# Designing a minibinder against a methylated DNA-protein cysteine methyltransferase

The target is methylated DNA-protein cysteine methyltransferase from Bacillota.

Target sequence: MLQNKKDMPKVQVITDKRSIEKYGGERMYFAPPVDYDRVMKAVPLGKVITTGQIRDAFAKANHADFTDPITAGIFVSIAAWASEQRNDDKTPYWRTLKADGELNPKYPGGVGKQKQKLEAEGHTIIQRGRSNVRYYVQNYQDSLYPL

Starting binder sequence: SEETFEFDFDDDDGPDRLIVRITRRRTSSSTTIRIEVFEENEDTGERRLIQEITYRNGRWSLRRF

Co-folded model of the target and the binder:
Amino acid sequence: MLQNKKDMPKVQVITDKRSIEKYGGERMYFAPPVDYDRVMKAVPLGKVITTGQIRDAFAKANHADFTDPITAGIFVSIAAWASEQRNDDKTPYWRTLKADGELNPKYPGGVGKQKQKLEAEGHTIIQRGRSNVRYYVQNYQDSLYPL
Amino acid sequence: SEETFEFDFDDDDGPDRLIVRITRRRTSSSTTIRIEVFEENEDTGERRLIQEITYRNGRWSLRRF
Repeated sequence: MLQNKKDMPKVQVITDKRSIEKYGGERMYFAPPVDYDRVMKAVPLGKVITTGQIRDAFAKANHADFTDPITAGIFVSIAAWASEQRNDDKTPYWRTLKADGELNPKYPGGVGKQKQKLEAEGHTIIQRGRSNVRYYVQNYQDSLYPL
Repeated sequence: SEETFEFDFDDDDGPDRLIVRITRRRTSSSTTIRIEVFEENEDTGERRLIQEITYRNGRWSLRRF
């Protein structure tokens, strides 16, 4: 039941039992970086999304059980760095958060730059942890943009 | 030319440790990108290739192991 799209089907049936149990199915969607960039560009000032929201939207739209979380994390970061390398057609990548509203240290300028941009858009950034401090958008769920 | 980058990757809910290695090969007529994702055993340091993502001829593809 494998759907085929030229050299790589958008949806593939995985066999890894750990992933099947974790994500609730065997049908995994794969999206290229441009698809992540397009979604990230749509997030308006004052709103945020999570990488998990993007994954869920892709899976639902393509009749898959889940979208590959590894490539999602990598391709979101690729989109962010590509935006920094160009002078126009910017992607407001700082509005795309990790799980639980966590800031992404892999983005250009690290968490410091992302924090500054989010604060300028009205968000409050909090810290969690002692020796391994991580940063989060406080009450991020109140600012989620629907996908 | 060929450039290789390697970094730790922290999946939202992933396994112990992932290592991402990105290799870009550029010629006058083509660019290919290979992204290798390894799971590293923190006790032994052994790496197991779990995923490969490839960009070739304008298309992305994915292979799981």

All structures and binding effects described here are computed predictions, not experimental findings.

## The binder's third and fourth strands

Round 1 makes the swap E40V in the binder's third strand. The model estimates that binding is about the same as for the parent sequence, meaning the best design so far. Neither glutamate nor valine keeps a contact with the target here, which probably explains why the charge is dispensable. Only improvements are carried forward, so the parent sequence stands.

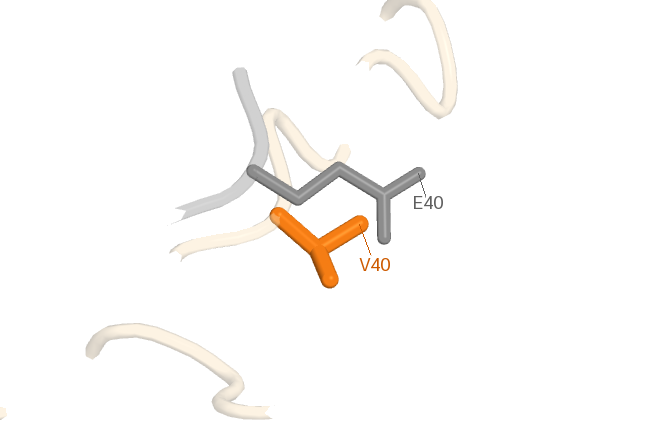
The E40V site, with no target residue near enough to draw; close-ups show the old side chain in gray, the new one in orange and target residues in blue. Dashes in these pictures mark polar contacts in a single prediction; only those that persist from model to model count as bonds in the text.

Round 2 tries T31I in the same strand, which has no appreciable effect on predicted binding. Threonine and isoleucine both suit a β-strand, and neither engages the target steadily. A salt bridge appears elsewhere, between binder Asp12 and target Lys98, without evident benefit.

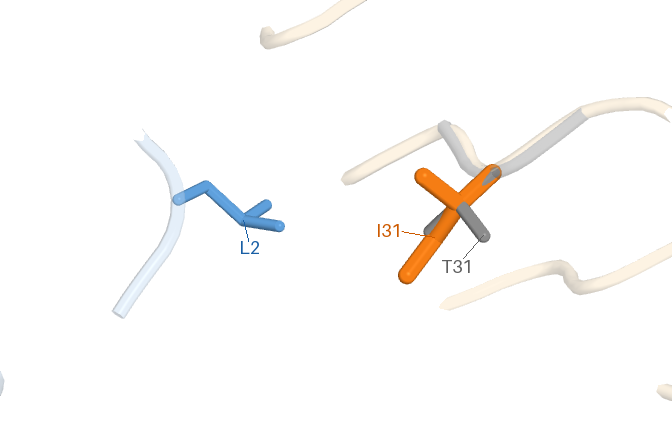
T31I beside target Leu2.

Round 3 combines D11N, I50R and Q51G, and the set is predicted to underperform the parent sequence. Binder Asp11 and Ile50 only graze the target, but Gln51, in the fourth strand, hydrogen-bonds to target Asp68 and rests against Ile70. None of the replacements holds a contact, and binder Arg64 loses its salt bridge to target Asp16. Glycine may loosen the strand, although its effect cannot be separated from the others.

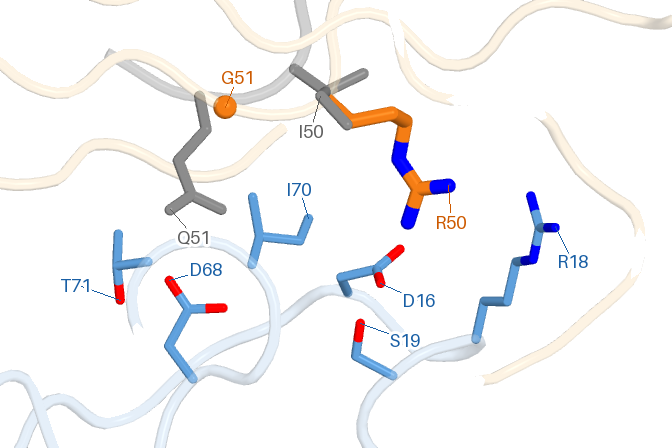
Q51G and I50R with target Arg18, Asp68, Ile70 and Thr71.

In round 4, the computed outcome of D13E, Q51S and S61N is no real change in binding. At binder position 13, glutamate exchanges contacts with target Lys22 for a backbone hydrogen bond to Tyr23 and a salt bridge to Arg55. Binder Ser51 gives up the glutamine's contacts, and Asn61 leaves target Met8. Gains may offset losses, or the contacts of binder Gln51 may not be essential.

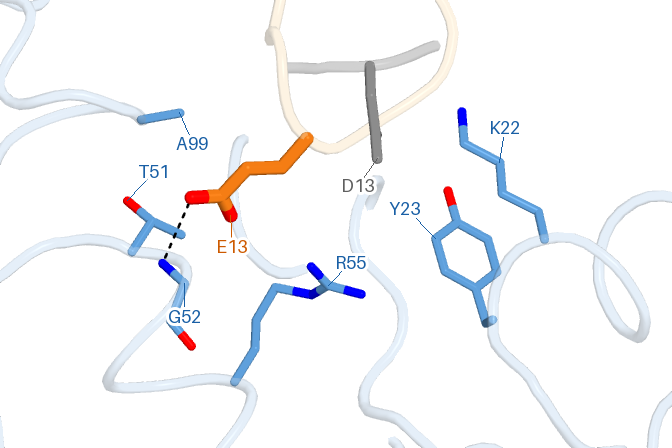
D13E among target Lys22, Tyr23, Arg55 and Ala99.

Round 5 introduces D8F, D11E and Q51I. With the parent sequence as the baseline, they lower predicted affinity. Binder Ile51 still meets target Ile70, but its side chain cannot hydrogen-bond to Asp68. Binder Phe8 loses the backbone hydrogen bond to target Lys106, while binder Glu11 stays peripheral. Binder Asp10 also parts from target Arg134, so lost polar contacts plausibly contribute.

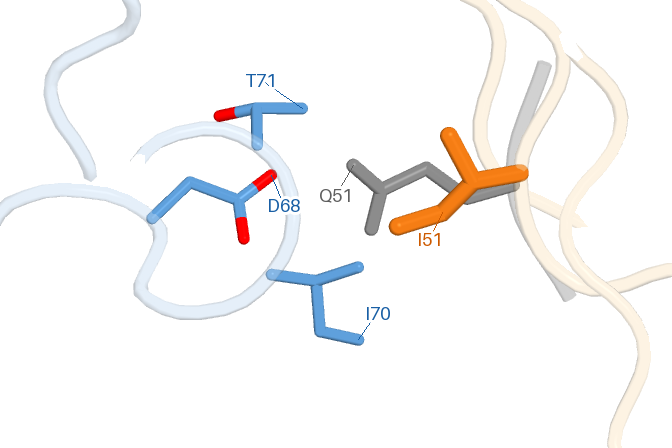
Q51I facing target Asp68, Ile70 and Thr71.

## The first strand, its loop and the neighboring sheet

Round 6 tests F7Y alone, and the model estimates that binding stays level. In the binder's first strand, Phe7 has no lasting target contact, whereas tyrosine lies against target Lys106. Binder Gln51 also gains a hydrogen bond to target Thr71. These additions are apparently too little to matter, and the swap is set aside.

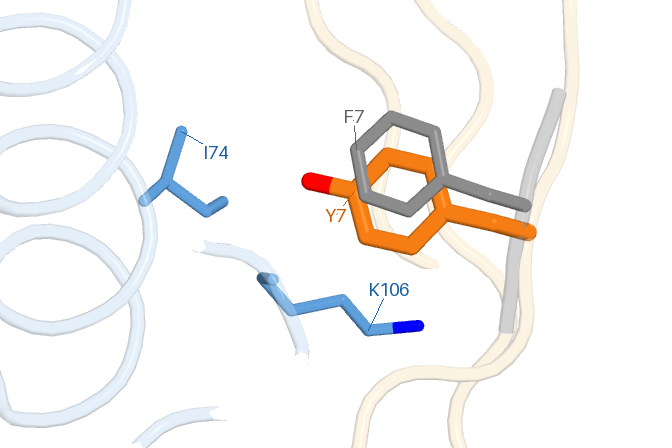
F7Y near target Ile74 and Lys106.

Round 7 brings E2I, F9Y and E42P, which together have no clear effect on modelled binding. Binder positions 2 and 42 make no stable contact before or after. Binder Phe9 covers Gly73 and Ile74 on a target helix, where glycine's lack of a side chain leaves room for a ring. Tyrosine keeps only the glycine contact, yet is tolerated in this combination.

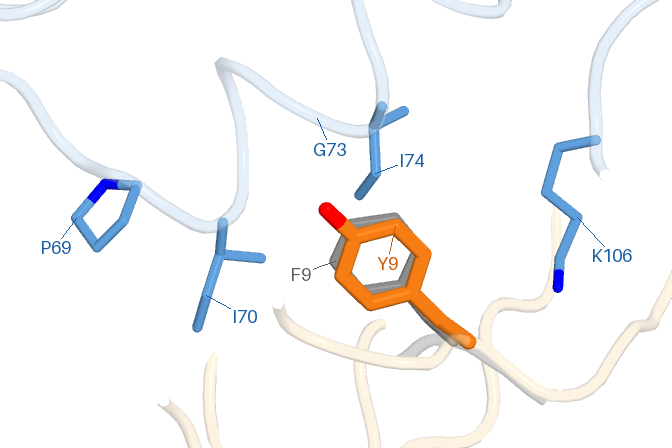
F9Y over target Ile70, Gly73 and Ile74.

Round 8 combines D10Q, D12Y and I53Q, a set predicted to fall far below the parent sequence. In the binder's fourth strand, Ile53 sits among target Phe30, Thr71 and Phe75. Glutamine hydrogen-bonds to the threonine but loses Phe75, and places a polar amide in largely nonpolar surroundings. The swaps at binder loop positions 10 and 12 remove, respectively, the salt bridge to target Arg134 and the contact with Ala99. Either region could account for much of the damage.

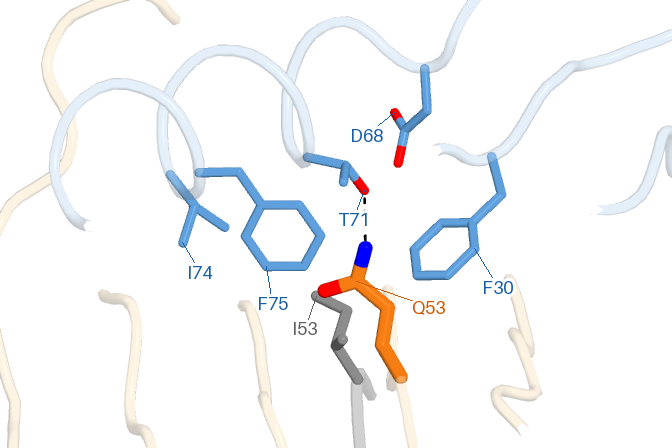
I53Q among target Phe30, Thr71, Ile74 and Phe75.

In round 9, the predicted outcome of F7Y, G14D and I22M is a gain in binding. Binder Tyr7 again meets target Lys106, and the longer, flexible Met22 in the binder's second strand just reaches target Ile78. Binder Asp14 only brushes target Lys22, as glycine does. These light contacts do not readily explain the gain, and since F7Y alone is neutral, it seems to require at least one of the other swaps. All three enter the parent sequence.

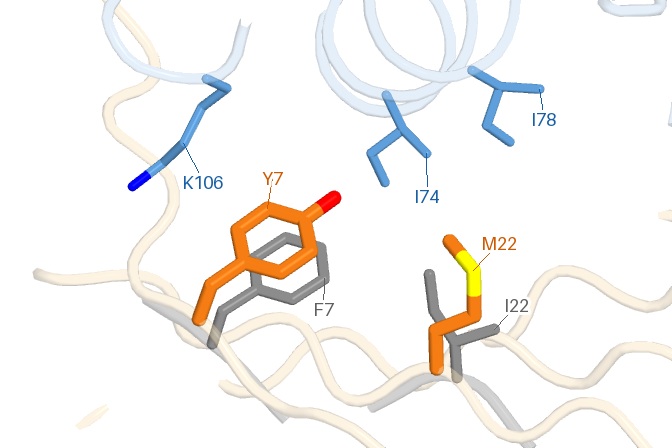
F7Y and I22M with target Ile74, Ile78 and Lys106.

Round 10 applies D11P, D13G and E40V. Relative to the new parent sequence, they raise computed affinity. The binder's acidic loop sheds two negative charges, and its Asp12 now settles against target Lys98 and is no longer close to the like-charged Glu102. In exchange, binder position 13 gives up target Lys22 and Arg55, and binder Asp10 loses a salt bridge to target Lys98.

Proline restricts a backbone and glycine permits unusual turns, so a reshaped loop with less repulsion is a reasonable inference. E40V, neutral by itself earlier, is the less likely contributor. All three swaps are kept.

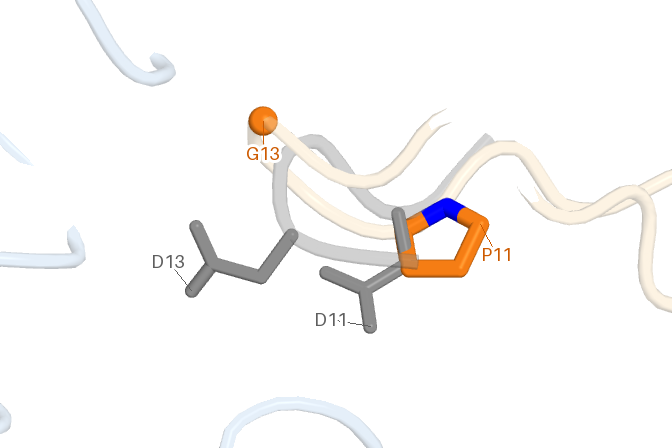
D13G and D11P, with the old binder laid onto the new pose and no target residue near enough to draw.

Round 11 makes T4I, F9N and M22I, and the model estimates diminished binding. In the parent sequence, binder Phe9 now spans target Ile70, Gly73 and Ile74, whereas the small, polar asparagine merely skims Ile74. Binder position 22 loses its slight touch on target Ile78, binder Asp12 lets go of target Lys98 and Ala99, and binder position 4 remains uninvolved. Loss of the ring is a likely cause, though it is not tested alone.

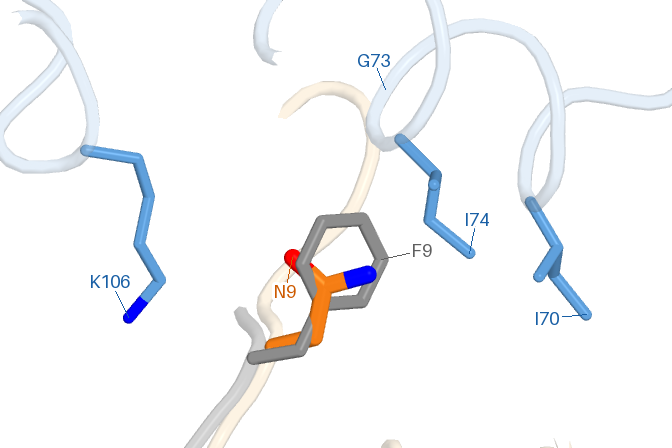
F9N near target Ile70, Gly73, Ile74 and Lys106.

Round 12 tries D10Y, Q51F and G58E, which weaken predicted binding. Binder Phe51 spreads over target Asp68, Ile70 and Thr71 but lacks the glutamine's hydrogen bond. Binder Tyr10 cannot form the salt bridge to target Arg134, and binder Glu58 loses the glycine's backbone pairing with target Lys5. Binder Phe9 also slips off target Ile74. The added nonpolar contact apparently fails to repay these losses.

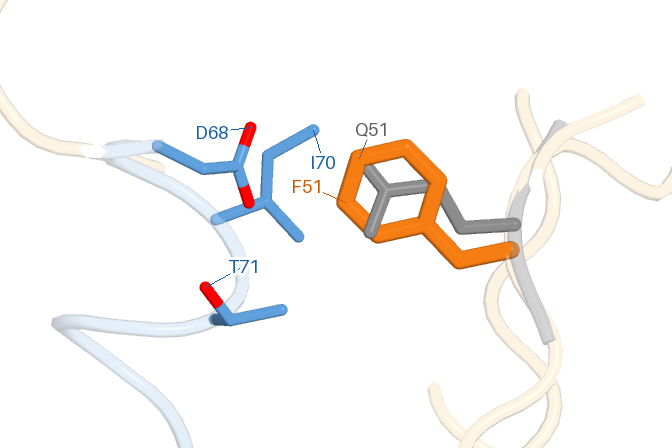
Q51F against target Asp68, Ile70 and Thr71.

## The loop opposite target Lys22 and Tyr23

Round 13 makes the single swap D14Y, which is predicted to outperform the parent sequence. Binder Asp14 by now forms a salt bridge with target Lys22. Tyrosine instead nestles against target Lys22, Tyr23 and Pro69, and binder Pro11 comes to rest on target Ile70. An exposed salt bridge competes with water, whereas a ring can bury surface against lysine's aliphatic stem, another ring and a proline. That burial plausibly outweighs both the lost bridge and the one that disappears between binder Asp10 and target Arg134. Tyr14 joins the parent sequence.

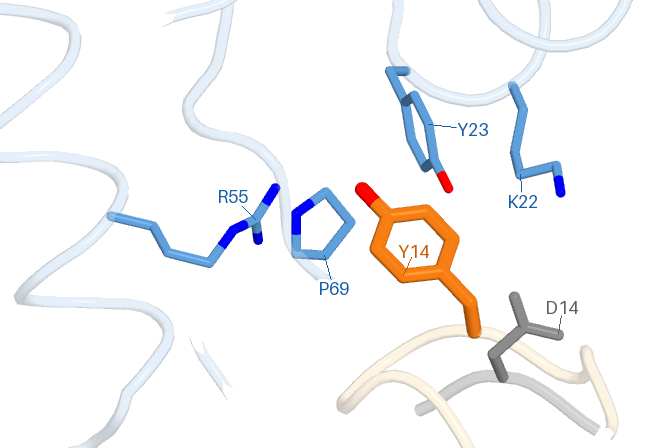
D14Y among target Lys22, Tyr23, Arg55 and Pro69.

In round 14, the computed outcome of Y14R is a loss of binding. Arginine hardly reaches target Lys22, whose charge it shares, and abandons Tyr23 and Pro69. Binder Asp16 also loses its salt bridge to that lysine. Binder Asp10 regains target Arg134 without rescuing the design, which supports the view that the tyrosine's packing is worth more.

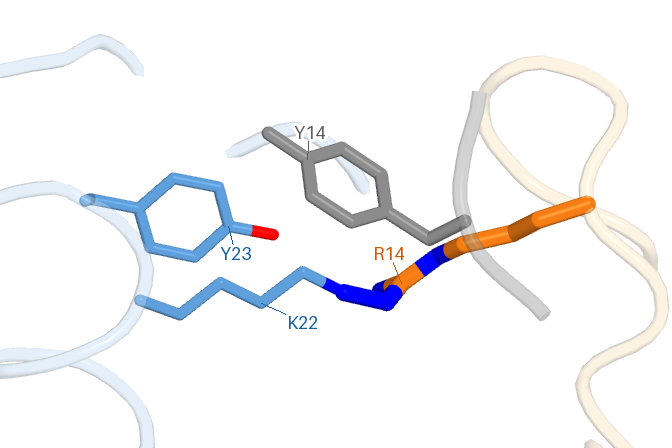
Y14R near target Lys22 and Tyr23, with the old binder laid onto the new pose.

Round 15 introduces Y14W, V37F and R59Y. Compared with the parent sequence, they lower predicted affinity sharply. Binder Trp14 lies on target Ile70 instead of filling the tyrosine's site. Binder Phe37 adds target Ile74 to its Ile70 contact, while binder Phe9 loses target Ile70 and binder Val20 loses target Ile74. Binder Tyr59 retains target Asp7 and adds Lys5. The larger side chains may crowd out established contacts, but no single swap can be blamed.

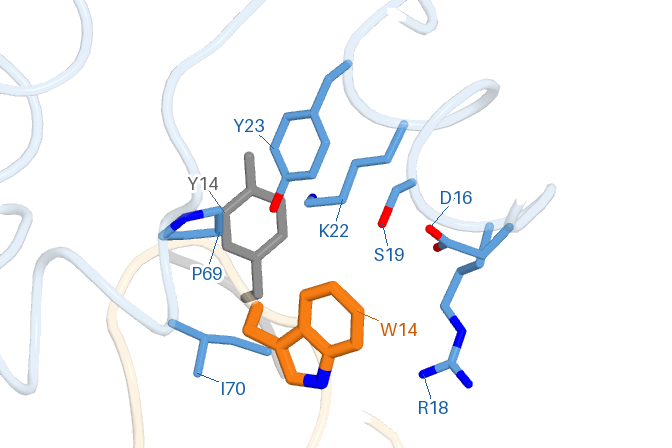
Y14W with target Lys22, Tyr23, Pro69 and Ile70.

## The sheet over target Phe30, Ile70 and Ile74

Round 16 makes D16N, I53L and L62I, and the model estimates essentially unchanged binding. Binder Leu53 keeps target Thr71 and Phe75 while trading Phe30 for Ile74. In the fifth strand, binder Ile62 keeps target Phe30, trades Met28 for Met8 and pairs with the backbone of Lys6. Uncharged binder Asn16 loses the salt bridge to target Lys22. The pose shifts, moving binder Tyr14 off target Lys22 and Tyr23 and onto Ile70. The new contacts seem to balance the old, and the parent sequence stays.

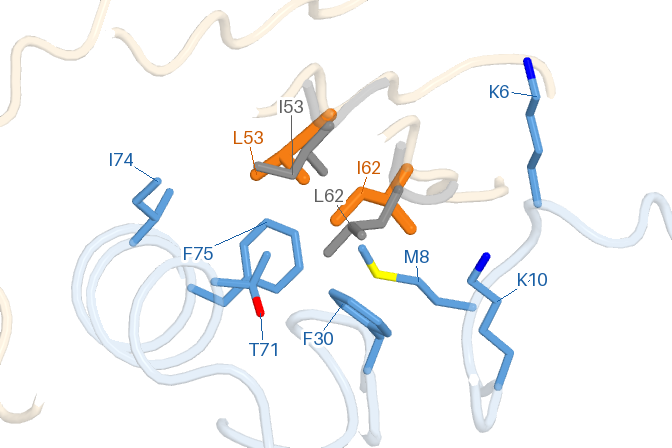
L62I and I53L with target Lys6, Met8, Phe30, Thr71, Ile74 and Phe75.

Round 17 tries F9Y, Y14S and T31I, which weaken modelled binding. Binder Tyr9 preserves the packing against target Ile70, Gly73 and Ile74 and adds hydrogen bonding to their backbone. Binder Ser14 hydrogen-bonds to target Lys22 but does not cover Tyr23 or Pro69. Because T31I and a set containing F9Y are neutral in earlier rounds, loss of the ring at binder position 14 is the likeliest explanation.

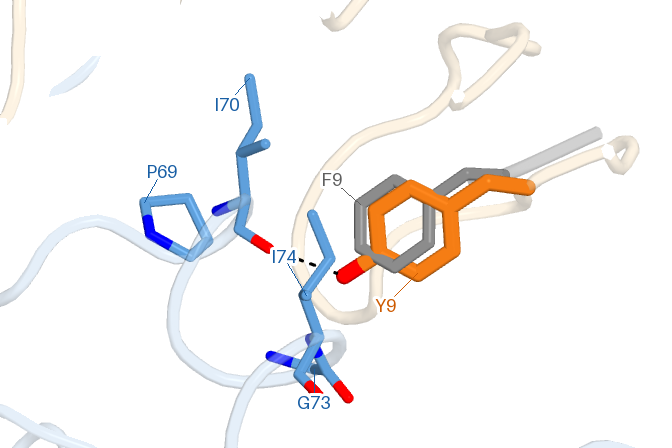
F9Y beside target Pro69, Ile70, Gly73 and Ile74.

Round 18 combines D10E, P11Y and Q51R, a set predicted to trail the parent sequence by a wide margin. Binder Glu10 and Arg51 form salt bridges to target Arg134 and Asp68, respectively. However, binder Tyr11 lies on target Pro69 rather than Ile70, binder Tyr14 leaves target Lys22 and Tyr23, and binder Asp12 again approaches target Glu102. Removing the proline may disturb the loop more than the salt bridges can compensate.

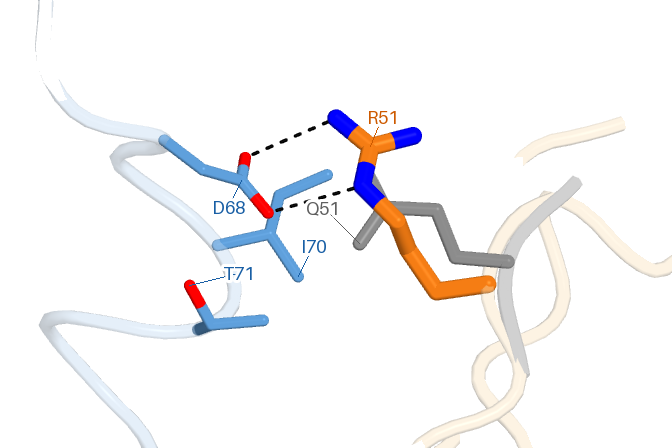
Q51R facing target Asp68, Ile70 and Thr71.

In round 19, the predicted outcome of T4I, F9L and R59Q is a loss of binding. Binder Leu9 is still hydrophobic, but holds only target Ile74, leaving Ile70 and Gly73. Binder Gln59 loses target Asp7, and binder Ile4 has no steady partner. In the loop, binder Pro11 leaves target Ile70 and binder Tyr14 leaves target Lys22 and Tyr23, suggesting that the phenylalanine may also help position its neighbors. These swaps are discarded.

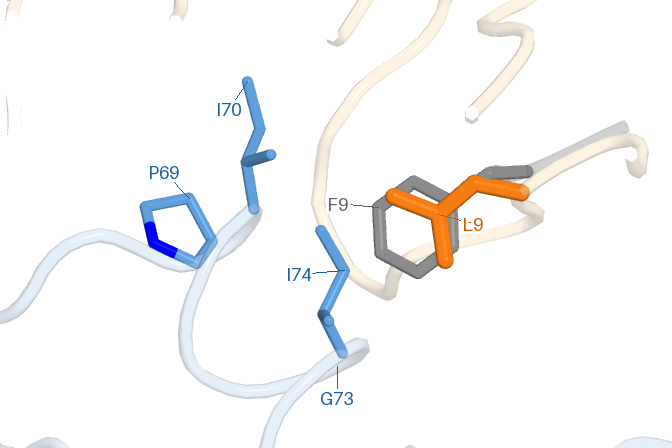
F9L over target Pro69, Ile70, Gly73 and Ile74.

## The interface as a whole

The best design is the one from round 13, which differs from the start by F7Y, D11P, D13G, G14Y, I22M and E40V. It is predicted to bind far better than the starting design, and its interface is modelled with confidence.

Final binder sequence: SEETFEYDFDPDGYPDRLIVRMTRRRTSSSTTIRIEVFEVNEDTGERRLIQEITYRNGRWSLRRF

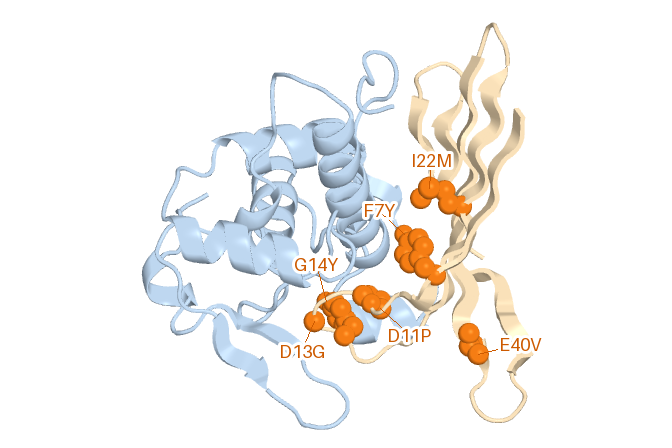
The final complex, with the target in pale blue, the binder in pale orange and side chains that differ from the start as orange spheres.

The predictions favor a nonpolar sheet face over the target helix that carries Ile70, Gly73 and Ile74. Binder Phe9, Leu18, Val20, Ile35 and Val37 supply it, while binder Ile53, Trp60 and Leu62 gather around target Phe30. Binder position 9 appears to need an aromatic ring, and position 53 an aliphatic side chain. Polar contacts line the edges: binder Asp16, Glu39, Gln51 and Arg64 meet target Lys22, Arg18, Asp68 and Asp16, respectively. No set that replaces binder Gln51 improves the design, although one with serine matches it.

The clearest predicted preference, supported by single swaps, is for tyrosine at binder position 14, against target Lys22, Tyr23 and Pro69. The predictions also favor a less acidic binder loop containing Pro11 and Gly13. With less certainty, because the swaps come in groups, they argue against a polar residue at binder position 53, a smaller one at 9, extra bulk at 14 and 37, and negative charge close to target Glu102. Throughout, they give little reason to sacrifice well-fitted packing for another salt bridge or hydrogen bond.